# Designing a minibinder for a Vibrio cystatin domain protein

The binder covers a surface of strands and loops on the cystatin domain-containing protein of Vibrio caribbeanicus. The strands offer hydrophobic side chains, while the neighbouring loops, one rich in alanine and glycine, expose backbone groups that can form hydrogen bonds.

Target sequence: MKTSVIISIIASATLFGCSNAATSISNQKEQSYICQNKALAGGWSASDVTPEAKQAIALVIEKMGDDAELKRIDLVRIQIVSGMNYAVQFTLKNGEQWHAIVYRNLSNEYSIVEPAKLGILCQ

Starting binder, a helical protein of 91 residues: GFSEREVERLKRRALRVIDRILAEDPEVRALLIAAKSPYELGYAILELIQKYPGSENWKEMKEIFKEVEDSNELFQELIRLMYERVREAAQ

Folding the sequences together gives this model.
């Protein structure tokens, strides 16, 4: 009787660990989606650093504050929607690598979808 | 967001616009027929909207796309529908 109760408590504790593992798997799938080359409508694809991508990155850097200075643009990925989504990775002069998502609508107005996050977008 | 009537109306509008473009502009027709997937067609249409801001056909396409701006599922369905029509026109 005592041993069975202890086993039940231990099993409940292991369920919390499974929750954390499921969250990690979900995050990897989302990043994997942006980094895969899918030639389907609604998928993400590689892009050159176009003037429009540069404008998207400039908006991100402006929102990061006056002390954020661009060193280089590392990666641009695009997704066709009604307009264009840009997933961008860039390096600041302080050596930090950041990524963000910007939407350009059909009237060429830019807005932040995901603000700058520290770290790489794609390996 | 969209009722069945609104979806059908948007689909009919999109098909009418693509049919007019295919009939009226041989150079654009050739470019659209060259698209090998709905993705390529969608990209070409977005570029043509920007290239011809004064065209009534492309203005109407832009208006249709603005109406579905908040529904990526409906936007992708309109692209697929137009792609099927372009494939039919190519035969």

Every structure and binding verdict here comes from computation rather than experiment. Each candidate edits the running best, initially the starting binder, and edited positions always belong to the binder.

## Candidate 1

Q: Binder Y39 packs against target A39, L40, A41 and I80 and hydrogen-bonds to S45. Binder L46 rests on target I80, binder G42 grazes it, and G54 has no stable contact. What does Y39→N/G42→A/L46→Y/G54→S do?

A: Predicted binding is about unchanged, so the starting binder stays. N39 hydrogen-bonds to the backbone of target L40, G42 and G43, A42 packs against target I80, and Y46 reaches target G83, M84 and L106. These gains may offset the lost ring at position 39.

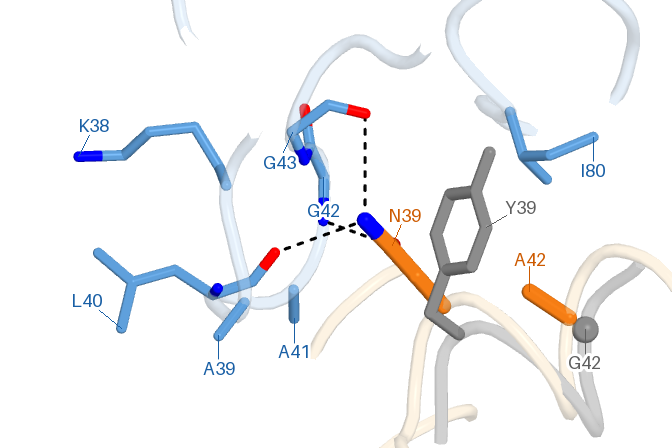
Y39→N/G42→A near target A39, L40, A41 and I80, with old side chains gray, new ones orange and target residues blue. Only one of the repeated predictions is pictured each time, with dashes for its possible hydrogen bonds; some don't hold up in repeat predictions, and the text doesn't count them.

## Candidate 2

Q: In helix 5, binder Q76 lies against target A41 and G42 and hydrogen-bonds to the backbone of target G42 and I80. How does Q76→V fare?

A: Predicted affinity holds roughly level, and the edit is dropped. Valine keeps only the packing on target A41. Elsewhere, binder E47 gains a salt bridge to target R104, while binder Q50 and K62 each lose a hydrogen bond. The glutamine's bonds appear dispensable or replaceable.

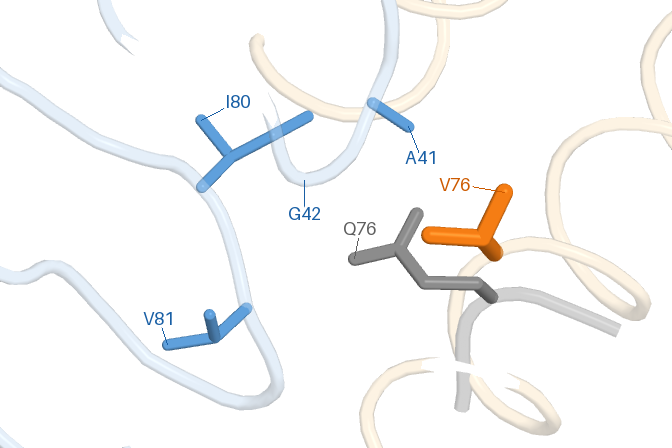
Q76→V beside target A41, G42, I80 and V81.

## Candidate 3

Q: Binder Y39, in helix 3, touches target A39, L40, A41 and I80 and hydrogen-bonds to S45. What happens when Y39→F removes its hydroxyl?

A: Predicted affinity rises, and this becomes the running best. F39 packs against target A39, G43, S45, I78 and I80, and its backbone pairs with that of target A39. Binder S37 and P38 also settle against this loop, although Q76 loses its hydrogen bonds. In this sequence context, the ring probably seats better between loop and strand.

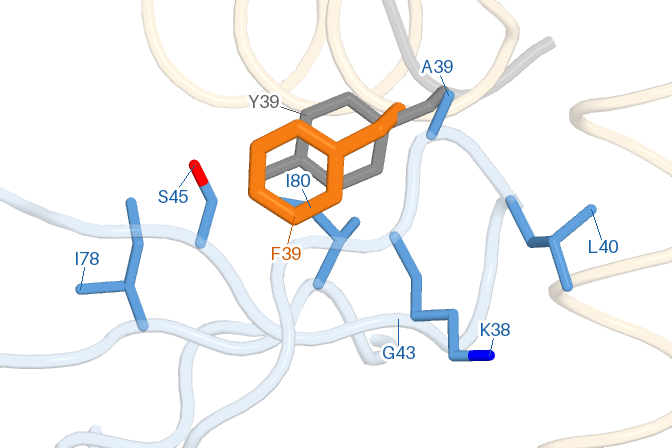
Y39→F among target A39, G43, S45, I78 and I80.

## Candidate 4

Q: Binder F39 bridges the target's loop and strand, L46 touches target I80, E69 contacts target S82 and Y103, and Q76 meets target A41 and G42. What follows from F39→S/L46→K/E69→L/Q76→N?

A: The candidate is far less likely to bind, by the model, and is discarded. No reliable bound arrangement emerges, so its contacts cannot be described. Losing the ring, placing a charge near target I80 and removing the hydrogen-bond partner of target Y103 could all contribute.

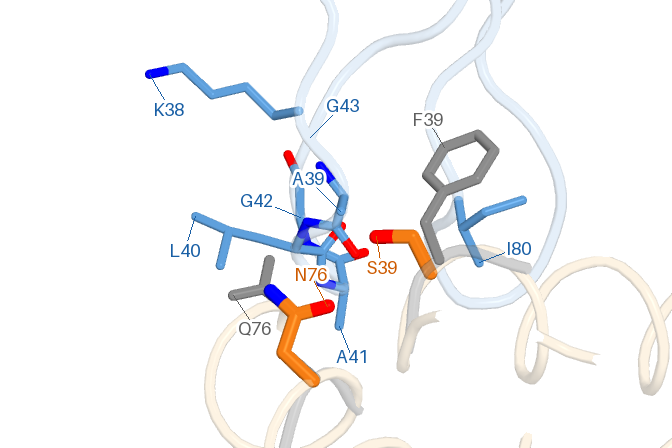
F39→S/Q76→N laid onto the earlier design's pose, near target A39, A41, G42 and I80.

## Candidate 5

Q: Binder F39 reaches from target A39 to I78 and I80. In helix 4, K62 packs against target L106, the F65 backbone bonds to target S82, and K66 skims both. What is the effect of F39→M/K62→W/F65→L/K66→Q?

A: Predicted binding is greatly reduced, and the running best stands. M39 keeps the backbone bond to target A39 but packs only against S45. W62 bonds to the backbone of target L106, which L65 and Q66 merely brush. Binder Y43 and L46 both leave target I80, so lost hydrophobic packing is a plausible cause.

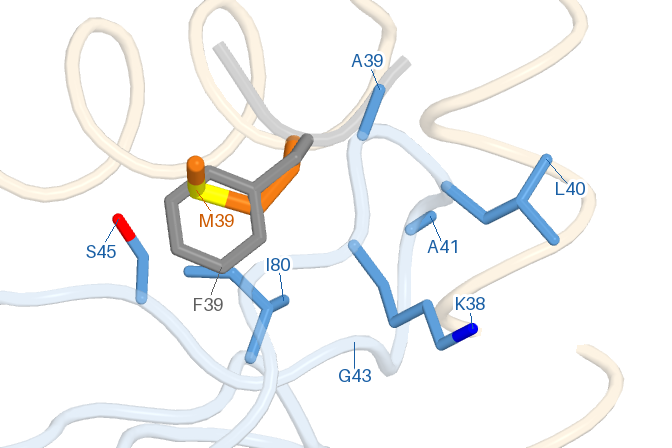
F39→M near target A39, G43, S45 and I80.

## Candidate 6

Q: Binder P38 sits against target A41 and L46 against target I80. The F65 backbone bonds to target S82, and V68 has no regular partner. How does P38→L/L46→M/F65→L/V68→I compare?

A: It is a poorer predicted binder and is not kept. L38 meets target L40, M46 shifts to target G83 and L106, and L65 retains the backbone bond. Binder E69 and Q76 lose packing on target S82 and G42, respectively, which may matter, but no single edit can be blamed.

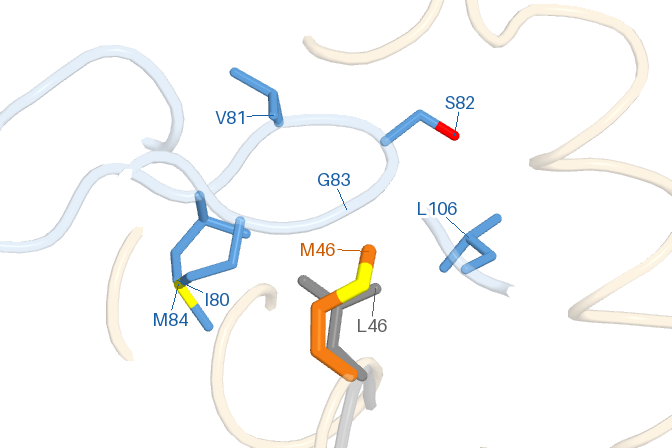
L46→M beside target I80, G83, M84 and L106.

## Candidate 7

Q: Binder Y43 covers target I78, I80 and M84, with L46 also on I80. Q76 touches target A41 and G42, while V68 lacks a stable contact. What does Y43→L/L46→Y/V68→L/Q76→M bring?

A: Predicted affinity falls sharply, so the edits are left behind. L43 reaches only target I80, and M76 keeps the old packing. Y46 extends to target G83, M84, R104 and L106, but binder Q50 and F65 lose their hydrogen bonds. Those losses and the thinner cover from position 43 may outweigh the gains.

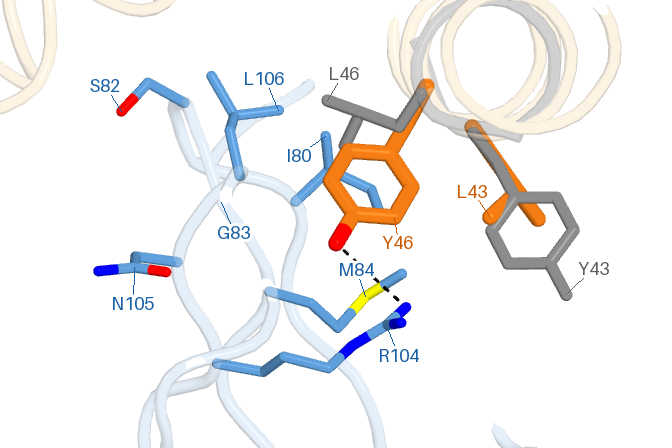
L46→Y/Y43→L near target I80, M84, R104 and L106.

## Candidate 8

Q: Binder R5 and R80 make no lasting target contact, F65 bonds through its backbone to target S82, and Q76 packs against target A41 and G42. What comes of R5→E/F65→L/Q76→N/R80→E?

A: Predicted binding is improved, and all four edits enter the running best. N76 packs against target A41 and hydrogen-bonds to the backbone of target G42. L65 keeps its backbone bond, binder K66 now packs against target L106, E80 grazes target L40 and A41, and E5 has no steady partner. The shorter amide may suit the loop, though its share of the gain is not isolated.

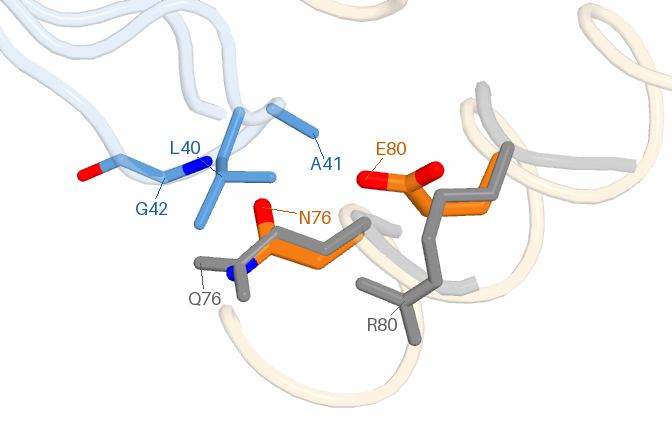
Q76→N/R80→E beside target L40, A41 and G42.

## Candidate 9

Q: Binder N76 touches target A41 and bonds to the backbone of target G42. What does N76→W do?

A: This is a much poorer predicted binder, and N76 stays. Tryptophan packs against target A41 and I80 and bonds to the I80 backbone. However, binder F39 loses its backbone bond to target A39 and its packing on G43, and binder S37 loses target A39. The bulky indole probably disturbs the neighbouring fit to the loop.

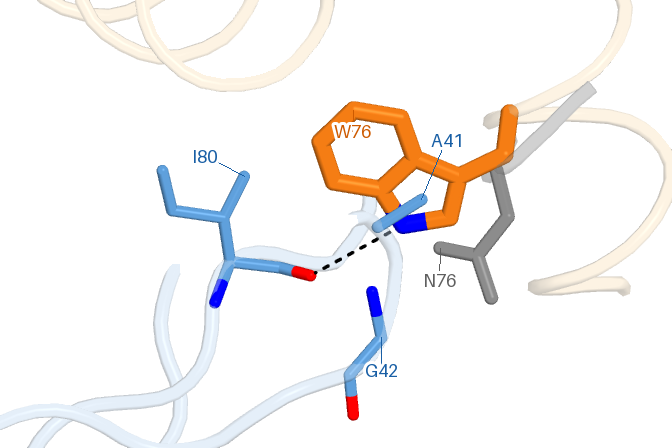
N76→W beside target A41, G42 and I80.

## Candidate 10

Q: Binder L46, in helix 3, rests on target I80. How does L46→M fare alone?

A: Predicted binding is essentially unchanged, and leucine is retained. Methionine exchanges target I80 for G83 and L106, apparently an even trade. This suggests that it was not the sole cause of the decline in candidate 6.

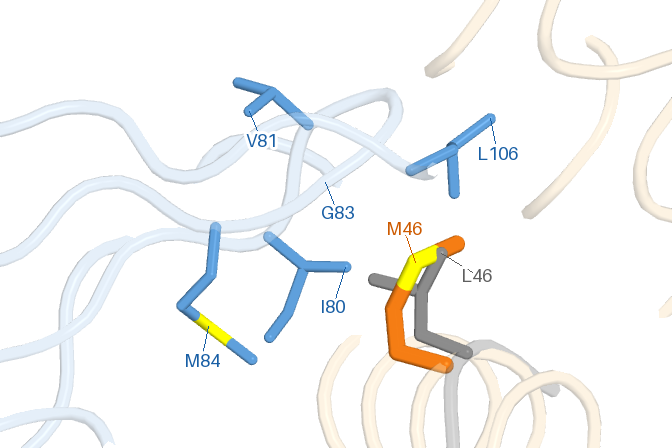
L46→M near target I80, G83, M84 and L106.

## Candidate 11

Q: Binder F39 packs against target A39, G43, S45, I78 and I80, and F75 against target I80, V81 and S82. Binder L46 also meets I80, as binder G42 faintly does. What results from F39→Q/G42→A/L46→I/F75→H?

A: Predicted affinity falls, leaving the running best in place. Q39 bonds to the backbone of target K38 and G43 but packs only against A39. A42 and I46 contact target I80, and H75 keeps its predecessor's partners while bonding to the backbone of target V81. The added polar bonds seem not to repay the loss of two hydrophobic rings.

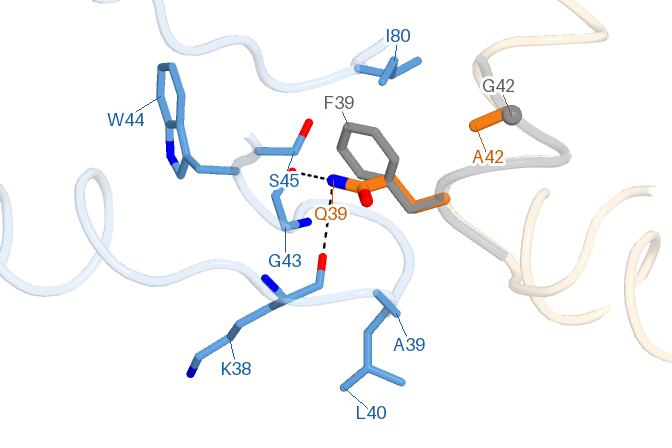
F39→Q/G42→A among target K38, A39, G43 and I80.

## Candidate 12

Q: Binder F39 spans loop and strand, Q50 hydrogen-bonds to target N108 and the L106 backbone, K66 packs against target L106, and A14 has no stable contact. How does A14→S/F39→D/Q50→N/K66→E perform?

A: By the model, it is much less likely to bind, and it is set aside. D39 touches target A41 and bonds to the backbone of target G42, giving up the strand. N50 hardly reaches its former partners, while E66 still meets target L106. A carboxylate in place of the ring and a shortened amide are both likely costs.

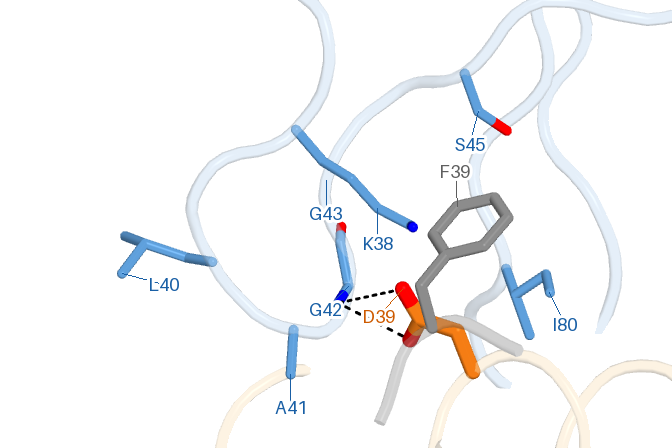
F39→D near target A41, G42, G43 and I80.

## Candidate 13

Q: Binder L46 packs against target I80. What happens with the larger side chain of L46→F?

A: Predicted affinity stays about the same, so L46 remains. Phenylalanine leaves target I80 and lies across G83, M84, R104 and L106. There seems to be room for a ring, but touching more residues brings no evident advantage.

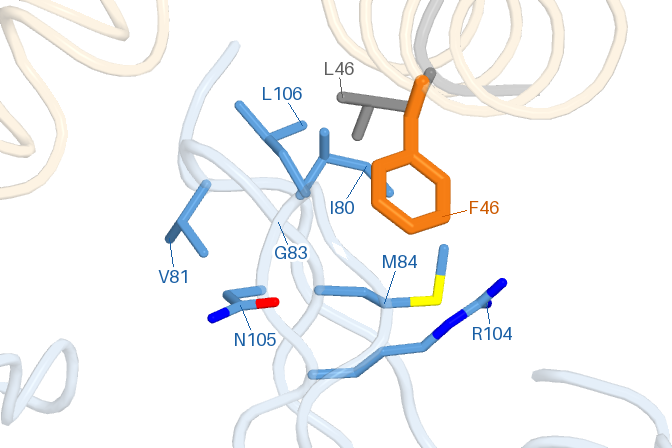
L46→F beside target I80, G83, M84, R104 and L106.

## Candidate 14

Q: Binder P38 skims target A39, A41 and I80, next to F39 in its seat between loop and strand. K62 touches target L106, and E69 packs against target S82 and bonds to Y103. What does P38→E/F39→L/K62→R/E69→S do?

A: Predicted binding is strongly reduced, and none of the edits carries forward. L39 holds target A39 and I80 but loses G43, S45 and I78, while S69 scarcely reaches its former partners. New hydrogen bonds from E38 to the target A41 backbone and from R62 to target S107 apparently cannot compensate.

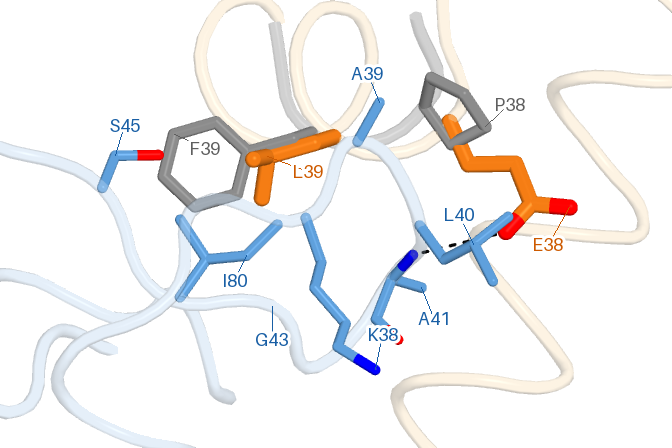
F39→L/P38→E near target A39, L40, A41 and I80.

## Candidate 15

Q: Binder F39 pairs its backbone with target A39 and packs against A39, G43, S45, I78 and I80. What does F39→Y do in the present context?

A: It is a comparable predicted binder, and F39 is kept. Tyrosine preserves the backbone pairing and most packing, adds target W44 and bonds to the backbone of target I78. It now sits much as phenylalanine does, suggesting that the gain in candidate 3 reflects ring placement more than any general penalty on the hydroxyl.

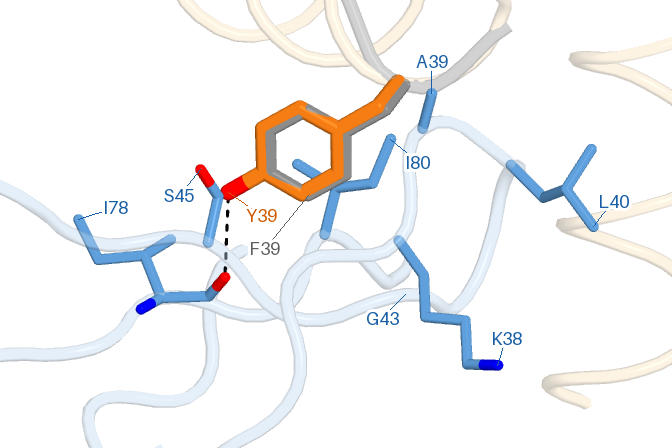
F39→Y among target A39, G43, S45, I78 and I80.

## Candidate 16

Q: Binder K66 touches target L106, and F75 covers target I80, V81 and S82. N76 contacts target A41 and G42, while E80 brushes target L40 and A41. How does K66→H/F75→L/N76→E/E80→D fare?

A: Predicted affinity falls steeply, and the running best holds. L75 loses target S82, E76 lacks the bond to target G42, and H66 and D80 make only glancing contacts. Binder Y43 also leaves target I80, and E69 loses target S82 and Y103. The edits together probably loosen several parts of the interface.

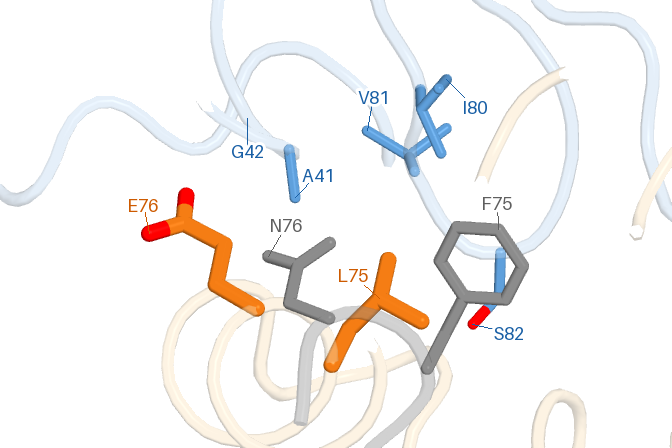
F75→L/N76→E near target A41, G42, I80, V81 and S82.

## The final design

Candidate 8 is the overall best and a far better predicted binder than the start. It carries R5→E/Y39→F/F65→L/Q76→N/R80→E.

Final sequence: GFSEEEVERLKRRALRVIDRILAEDPEVRALLIAAKSPFELGYAILELIQKYPGSENWKEMKEILKEVEDSNELFNELIELMYERVREAAQ

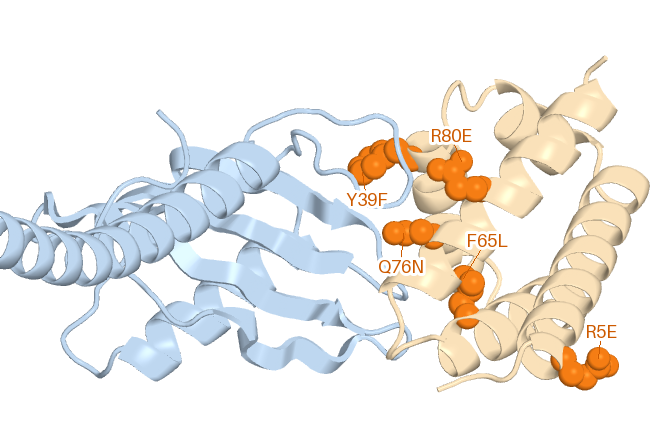
The whole final complex, with the target pale blue, the binder pale orange and side chains that differ from the start as orange spheres.

## What this target wants

The predictions favor hydrophobic cover around target I80, supplied by binder F39, Y43, L46 and F75. Position 39 does best with an aromatic ring between loop and strand: phenylalanine, or equally tyrosine in the final context. Position 46 accepts leucine, methionine or phenylalanine. Y43 and F75 look worth keeping, although they are replaced only alongside other edits.

Around this core, the favored design makes hydrogen bonds from binder Q50 to target L106 and N108, from E69 to target Y103, and from N76 to target G42. The binder backbone at positions 39 and 65 bonds to target A39 and S82, respectively, while binder K62 and K66 pack against target L106. A compact side chain seems sufficient at position 76.

The clearest thing to avoid is tryptophan at 76. The predictions also lean against shortening Q50 or E69 and against nonaromatic residues at 39, though that evidence comes from combined edits, and one candidate with N39 matches the start. Extra contacts offer little predicted benefit when they displace existing packing.